The binder covered two neighbouring surfaces of its target, an Hsp20/alpha crystallin family protein from Bacillaceae. One was formed by a pair of β-strands and their adjoining loops, the other by the largely helical N-terminal region. All structures and outcomes described here were computed, and none rests on a binding measurement.

Target sequence: MSFENLEKIFQFHENPTNEKLWNNLFQDASQQAFFSNRNSIKSNNQFPPCDFYVKDGHYFIEVELPGIMSENIGIKCEGNELHIAGQYKTLHEEYAYYLKERQNRSFHKVITLPTTFIKEDISCELKYGILSVKIPQP

Starting design, a minibinder of 78 residues: SGPLRLFPVGGVIFSEAFYRRVYREFLLKEIKSAEELREVARLARKYRPEVPPEYRELYALLEEVALEVAEEVERRAQ

Predicted complex (target, then binder):
Amino acid sequence: MSFENLEKIFQFHENPTNEKLWNNLFQDASQQAFFSNRNSIKSNNQFPPCDFYVKDGHYFIEVELPGIMSENIGIKCEGNELHIAGQYKTLHEEYAYYLKERQNRSFHKVITLPTTFIKEDISCELKYGILSVKIPQP
Amino acid sequence: SGPLRLFPVGGVIFSEAFYRRVYREFLLKEIKSAEELREVARLARKYRPEVPPEYRELYALLEEVALEVAEEVERRAQ
């Protein structure tokens, strides 16, 4: 019985592995962005559209992401910065397209909160094409 | 649609759906026999109480996915 594959799985759970998963979240989009432009990440201040407000002792961040799959989203906390990133995988090589306008792209939004926050207190809801991130105020 | 189950582990927060996809892709790529996949599931269960608390739900998820993939591999072989 081989245990080499189990070692790879245990390495998967280490912190550097999660950073690799975060970075890989954009890998296909980076290849697609080669022809569309070099700034798919840098020019995303308009995309995706985002509202940030406070209500009932909570911060709310609402991100307009029609058709996004939750399996393609990641959230990262760096001090008082909330990073929301992901990708649309809309290109299927097996399809014969007559029109292809839904972009196969990544996105990365950074929201600066007034305070630091605890990642374990974050909750999310994906509903009607809106990702809602809820964070209790300290 | 609706509330997402999140795993705030390792500095980056991913959903359950994200981890299920990643585990499935990894297991199908790296492990070809249903017996080895069931051994992964057994080891994930065995080591779950040994890991830091924040990883335990991921080990439970790994056990579940490994058993699902093992069944899929057996069906393909028949």

In the starting model, binder Leu4 and Ile13 made backbone hydrogen bonds with target Cys124 and Ile75, respectively, while the binder's three helices met target Glu71 and the N-terminal region. Each round mutated the best design so far, termed the parent.

In round 1, the Val22Arg variant was predicted to bind more strongly than the starting design. Val22, in the binder's first helix, had touched target Phe12 and Leu21, whereas the arginine lay against target Phe26. The pose shifted, and binder Phe14 and Phe18 both reached target Phe34. The benefit may therefore have come from the rearranged interface more than from the new charge. This variant became the parent.

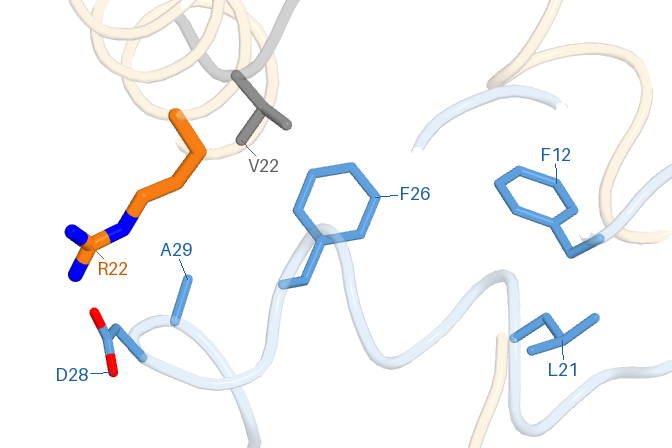
Val22Arg near target Phe12, Leu21 and Phe26, with the old side chain in gray, the new one in orange and target residues in blue. Dashes in these pictures mark polar contacts in a single prediction; some don't hold up in repeat predictions, and the text doesn't count them.

Round 2 combined Phe18Thr with Tyr47Trp, and predicted affinity fell sharply. Phe18, in the first helix, had rested on target Ala29, Phe34 and Glu71, and Tyr47, in the second, on target His13. The variant could not be placed reliably on the target. Loss of the phenyl ring and crowding by the larger indole were both plausible causes.

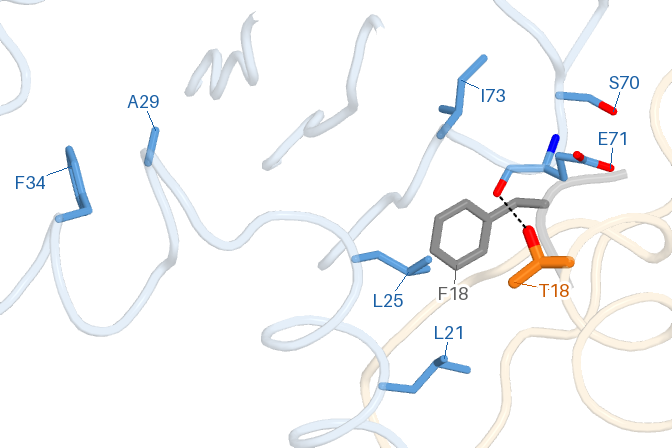
Phe18Thr with target Ala29, Phe34 and Glu71.

Arg21Asn, in round 3, likely made the binder neither tighter nor looser. The first-helix arginine had formed a salt bridge with target Glu71 but also lay near the like charge of target Lys89. Asparagine hydrogen-bonded to Glu71 and removed that repulsion, perhaps an even exchange. The parent was retained.

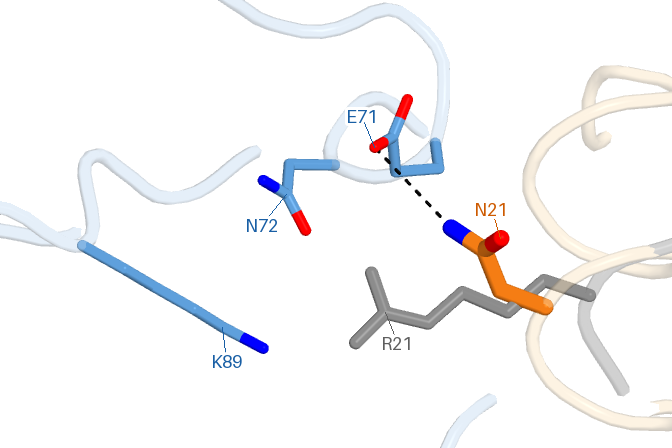
Arg21Asn with target Glu71, Asn72 and Lys89.

With Val9Ala and Glu50Leu in round 4, modelled binding was about as strong as in the parent. Either side chain at position 9, in the binder's first strand, only grazed target Lys119. In the second helix, Glu50 had brushed target Pro16 and leucine found no lasting partner, so both sites appeared peripheral.

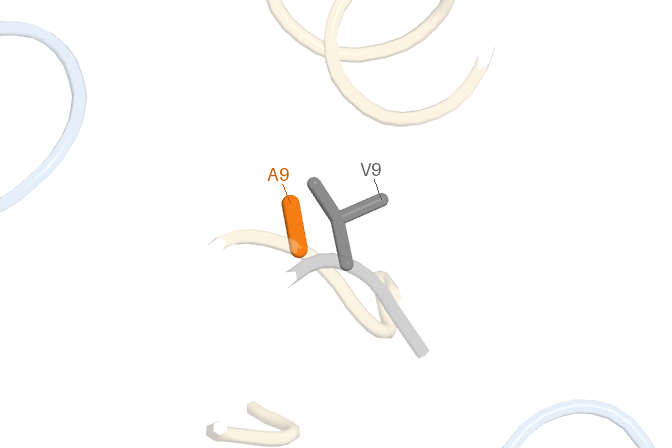
Val9Ala, with no target residue near enough to be drawn.

Predicted affinity was essentially unchanged after Pro8Lys and Ile13Phe in round 5. Lys8, in the first strand, replaced proline's contacts with target Lys119 and Glu120 by a salt bridge to Glu120. Phe13, in the second strand, kept the backbone bond to target Ile75 and reached target Ile122, while binder Leu6 lost its contact with Ile122. Gains and losses may have cancelled.

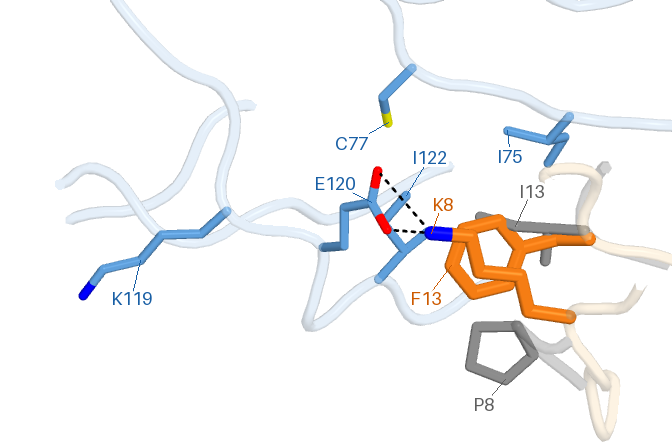
Ile13Phe and Pro8Lys with target Ile75, Lys119, Glu120 and Ile122.

In round 6, Leu6Gln was predicted to make a far looser binder. The first-strand leucine had nestled against target Ile122, Ser123 and Cys124. Glutamine hydrogen-bonded to the backbone of Ile122 and Cys124 but lost the packing against Ile122, and binder Pro8 parted from target Glu120. This single mutation suggested that the site needed nonpolar bulk, for which added hydrogen bonds were a poor substitute.

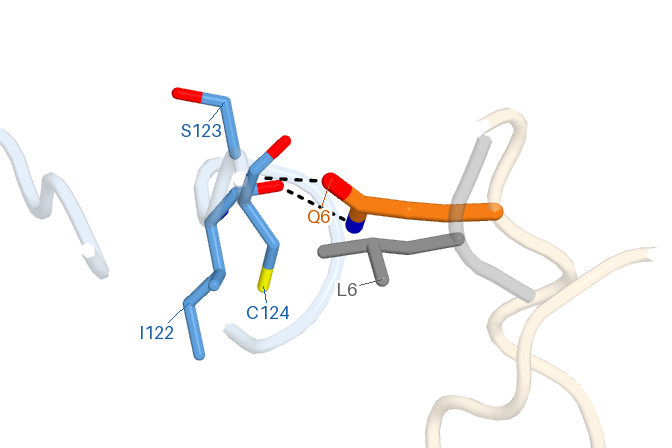
Leu6Gln with target Ile122, Ser123 and Cys124.

The Gly2Ala and Pro8Lys variant of round 7 matched the parent in computed binding strength. Near the binder's N-terminus, Ala2 lost glycine's backbone bond to target Leu126 and only skimmed target Glu125. Lys8 hydrogen-bonded to the backbone of target Lys119, Glu120 and Ile122, possibly in compensation.

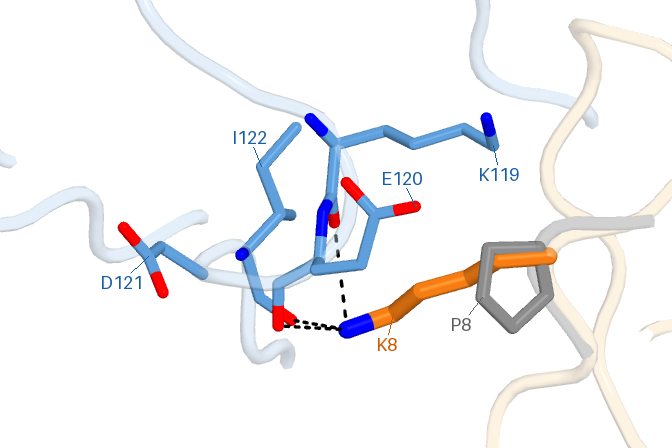
Pro8Lys with target Lys119, Glu120 and Ile122.

Round 8 introduced Ala17Glu and Glu30Arg, which left predicted affinity about the same. Both lay in the first helix. Glu17 touched target Glu71 as alanine had, and Arg30 came near the like charge of target Lys8, where glutamate had lacked a stable partner. The pose shifted and binder Phe14 and Phe18 left target Phe34, although new contacts with target Phe12 and Leu21 may have offset this.

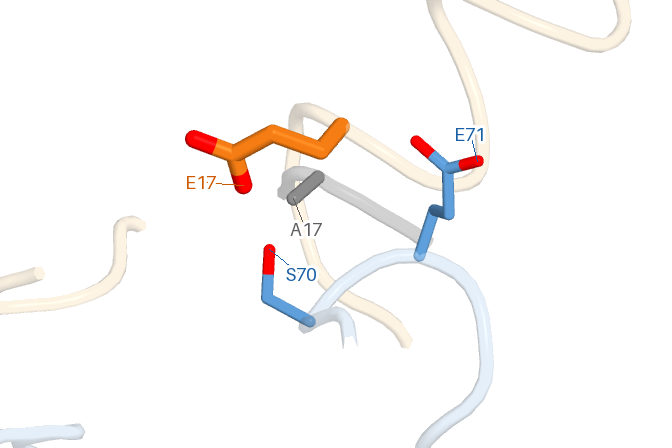
Ala17Glu with target Ser70 and Glu71.

Val12Tyr and Tyr23Phe, in round 9, likely made the binder tighter. In the second strand, Tyr12 kept valine's contacts with target Gln31, Phe35 and Lys76 and added Gln32, a mixed surface suited to a ring with a polar tip. In the first helix, Phe23 added target Leu25 to the existing contact with target Phe26, consistent with a nonpolar patch. Binder Gly11 also gained a backbone bond to target Cys77. The two contributions could not be separated, and both mutations passed into the new parent.

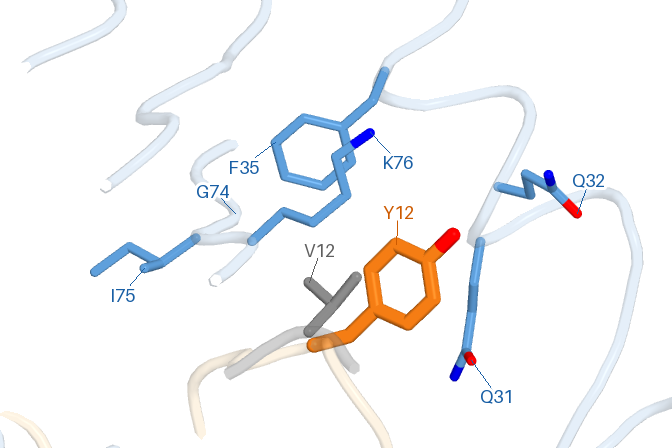
Val12Tyr with target Gln31, Gln32, Phe35 and Lys76.

In round 10, the Arg21Lys variant was expected to bind as strongly as this parent. Lysine still touched target Glu71 and remained near target Lys89, but lost the salt bridge to Glu71 and a hydrogen bond to target Asn72. Those polar interactions apparently contributed little.

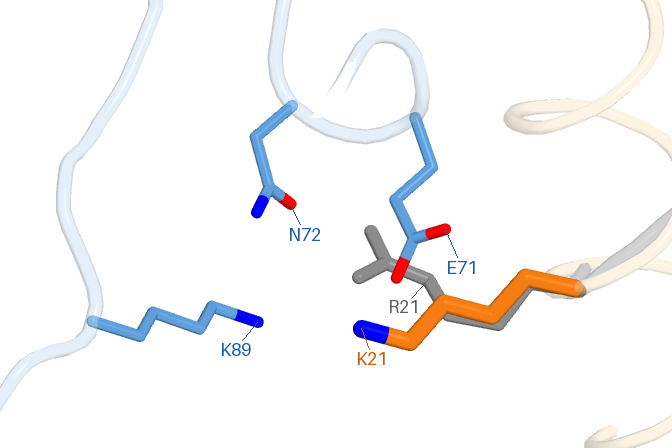
Arg21Lys with target Glu71, Asn72 and Lys89.

Computed affinity held level after Pro8Lys and Glu30Asn in round 11. Lys8 again bonded to the backbone of target Lys119, Glu120 and Ile122, while binder Leu6 lost contact with Ile122. Asn30 gave up the salt bridge that Glu30 made with target Lys20 in this parent. In none of its pairings had lysine at position 8 brought a net gain.

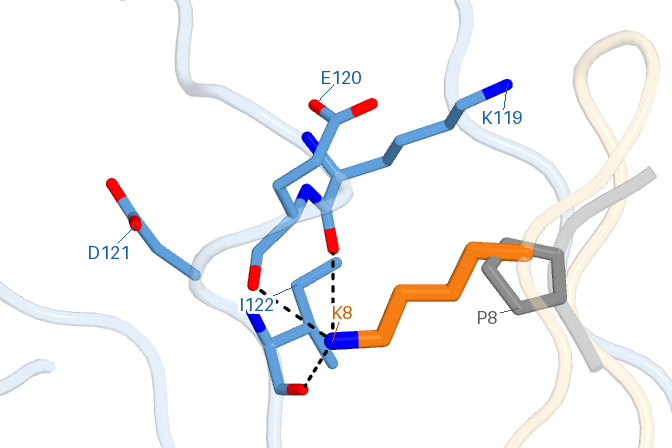
Pro8Lys beside target Lys119, Glu120 and Ile122.

Round 12 paired Arg21Leu with Phe23Tyr and likely left the binder no tighter or looser. Leu21 touched target Glu71 without arginine's polar bonds, and the restored Tyr23 kept target Phe26 but lost Leu25. Tolerance of this reversal hinted that Tyr12 had mattered more in round 9, although the accompanying mutation left that uncertain.

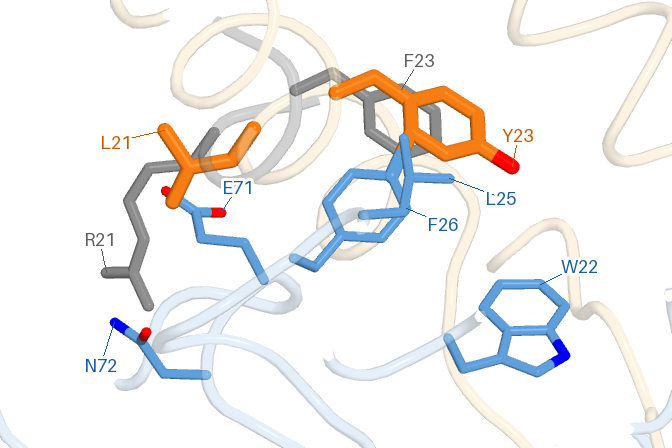
Arg21Leu and Phe23Tyr with target Leu25, Phe26, Glu71 and Asn72.

For Glu30Leu with Glu39Leu in round 13, modelled binding was comparable to the parent's. Leu30 traded the salt bridge with target Lys20 for a glancing contact with target Leu21. Leu39, in the second helix, added target Phe3 to glutamate's contact with target Leu6. The extra nonpolar contact yielded no overall advantage.

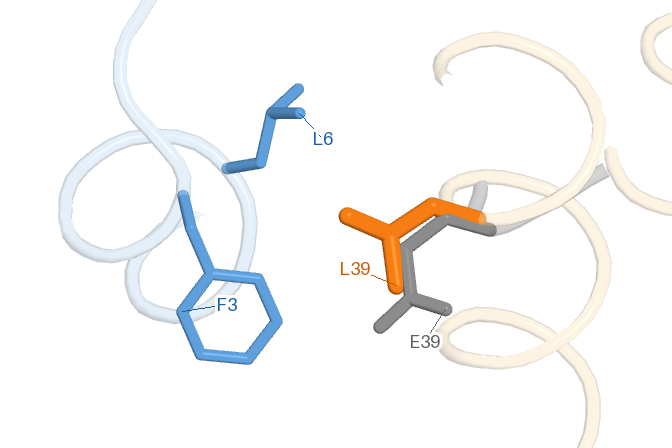
Glu39Leu with target Phe3 and Leu6.

Predicted affinity was greatly reduced by Leu4Glu and Pro8Asp in round 14. Glu4, in the binder's N-terminal loop, kept the backbone bond to target Cys124 but lost leucine's packing against target Ser70, Cys124 and Leu126. Asp8 exchanged proline's contacts for a salt bridge with target Lys119. The backbone bonds from binder Gly2 to target Leu126 and from binder Gly11 to target Cys77 also disappeared. A charge in the leucine's largely nonpolar site was a plausible cause, though Asp8 may have shared responsibility.

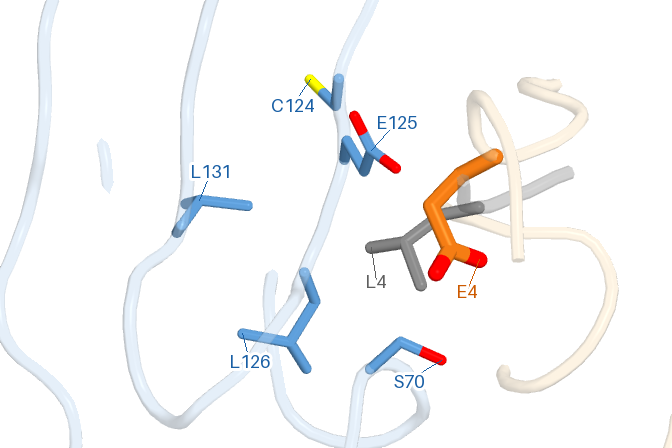
Leu4Glu with target Ser70, Cys124 and Leu126.

Arg21Lys together with Glu54Tyr, in round 15, was predicted to give a looser binder. Lys21 lost the same polar bonds as in round 10. Glu54, in the third helix, had lightly touched target Lys119, whereas tyrosine made no persistent contact, and binder Glu30 lost its salt bridge to target Lys20. Because Arg21Lys alone had been neutral, the decline pointed to Glu54Tyr or the combination, but the contacts offered no clear mechanism.

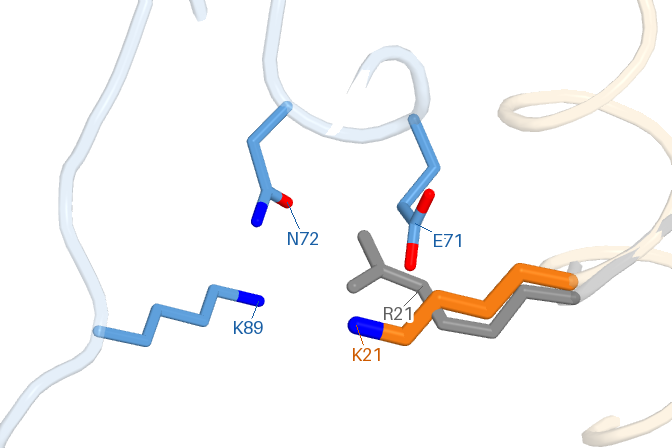
Arg21Lys beside target Glu71, Asn72 and Lys89.

In round 16, the Ala17Arg variant equalled the parent in predicted binding strength. Arg17 added a salt bridge to alanine's contact with target Glu71, while binder Arg21 lost its own. The bridge seemed simply to have moved by one helical turn.

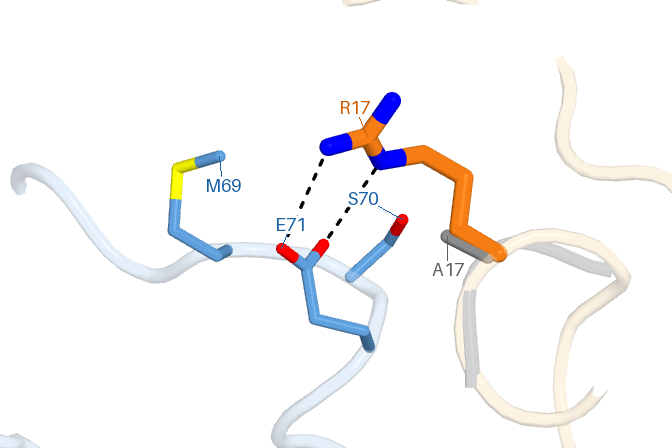
Ala17Arg with target Met69, Ser70 and Glu71.

Predicted affinity improved after Gly11Asn and Phe14Tyr in round 17. Asn11, in the loop between the binder's strands, preserved the backbone bond to target Cys77. Tyr14, in the second strand, kept target Phe34 and Gly74, left Gln31 and Ile73, and gained Ala33, which binder Phe18 now also touched. The two rings may have fitted this target loop better, but neither mutation was tested alone. Both were carried forward.

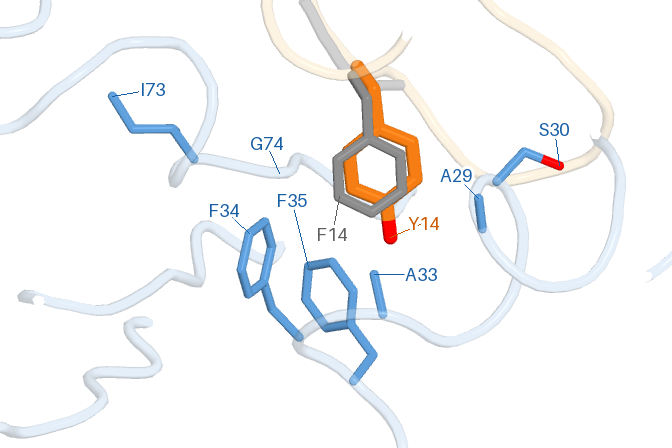
Phe14Tyr with target Ala33, Phe34, Ile73 and Gly74.

Glu30Asn, in round 18, likely made the binder neither tighter nor looser. Glu30 had no stable target partner in this parent, and asparagine acquired none, consistent with a position at the margin of the interface.

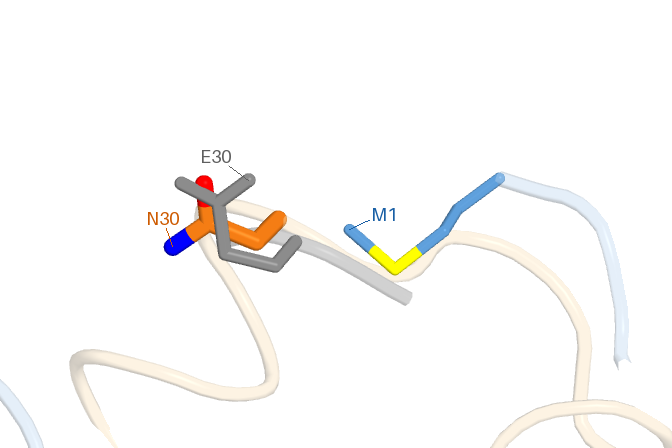
Glu30Asn with target Met1.

The best design overall was thus the variant from round 17, carrying Gly11Asn, Val12Tyr, Phe14Tyr, Val22Arg and Tyr23Phe. Its interface was modelled with confidence, and it was predicted to bind far better than the starting design.

Final design: SGPLRLFPVGNYIYSEAFYRRRFREFLLKEIKSAEELREVARLARKYRPEVPPEYRELYALLEEVALEVAEEVERRAQ

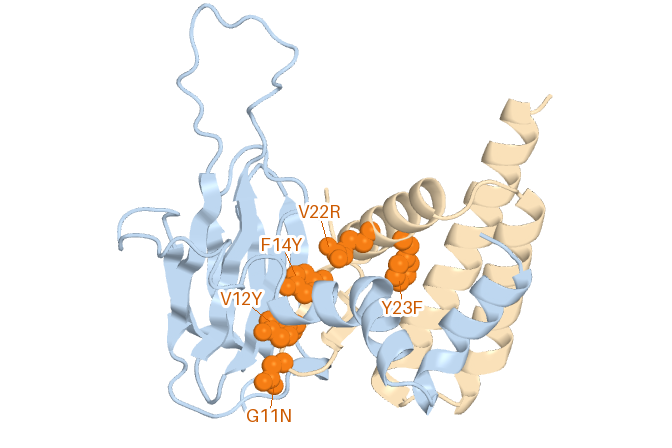
The final complex, with the target in pale blue, the binder in pale orange and side chains that differ from the start as orange spheres.

Taken together, the predictions favored a binder that paired its backbone with target Ile75, Cys77 and Cys124 and kept nonpolar side chains at positions 4 and 6, against target Leu126, Cys124 and Ile122. They favored aromatic rings at binder positions 12, 14 and 18, facing the target segment from Gln31 to Phe35, and arginine over valine at position 22. In the final model, binder Phe23, Val40, Leu43, Tyr47 and Leu62 supplied further packing on the target's helical Phe10, Leu25 and Phe26. Binder positions 17, 21 and 30 accepted varied chemistry, and new salt bridges or side-chain hydrogen bonds were no dependable route to improvement. The clearest change to avoid was a polar replacement for binder Leu6. The predictions also disfavored acidic residues at positions 4 and 8 together, Phe18Thr with Tyr47Trp and, less severely, Glu54Tyr with Arg21Lys.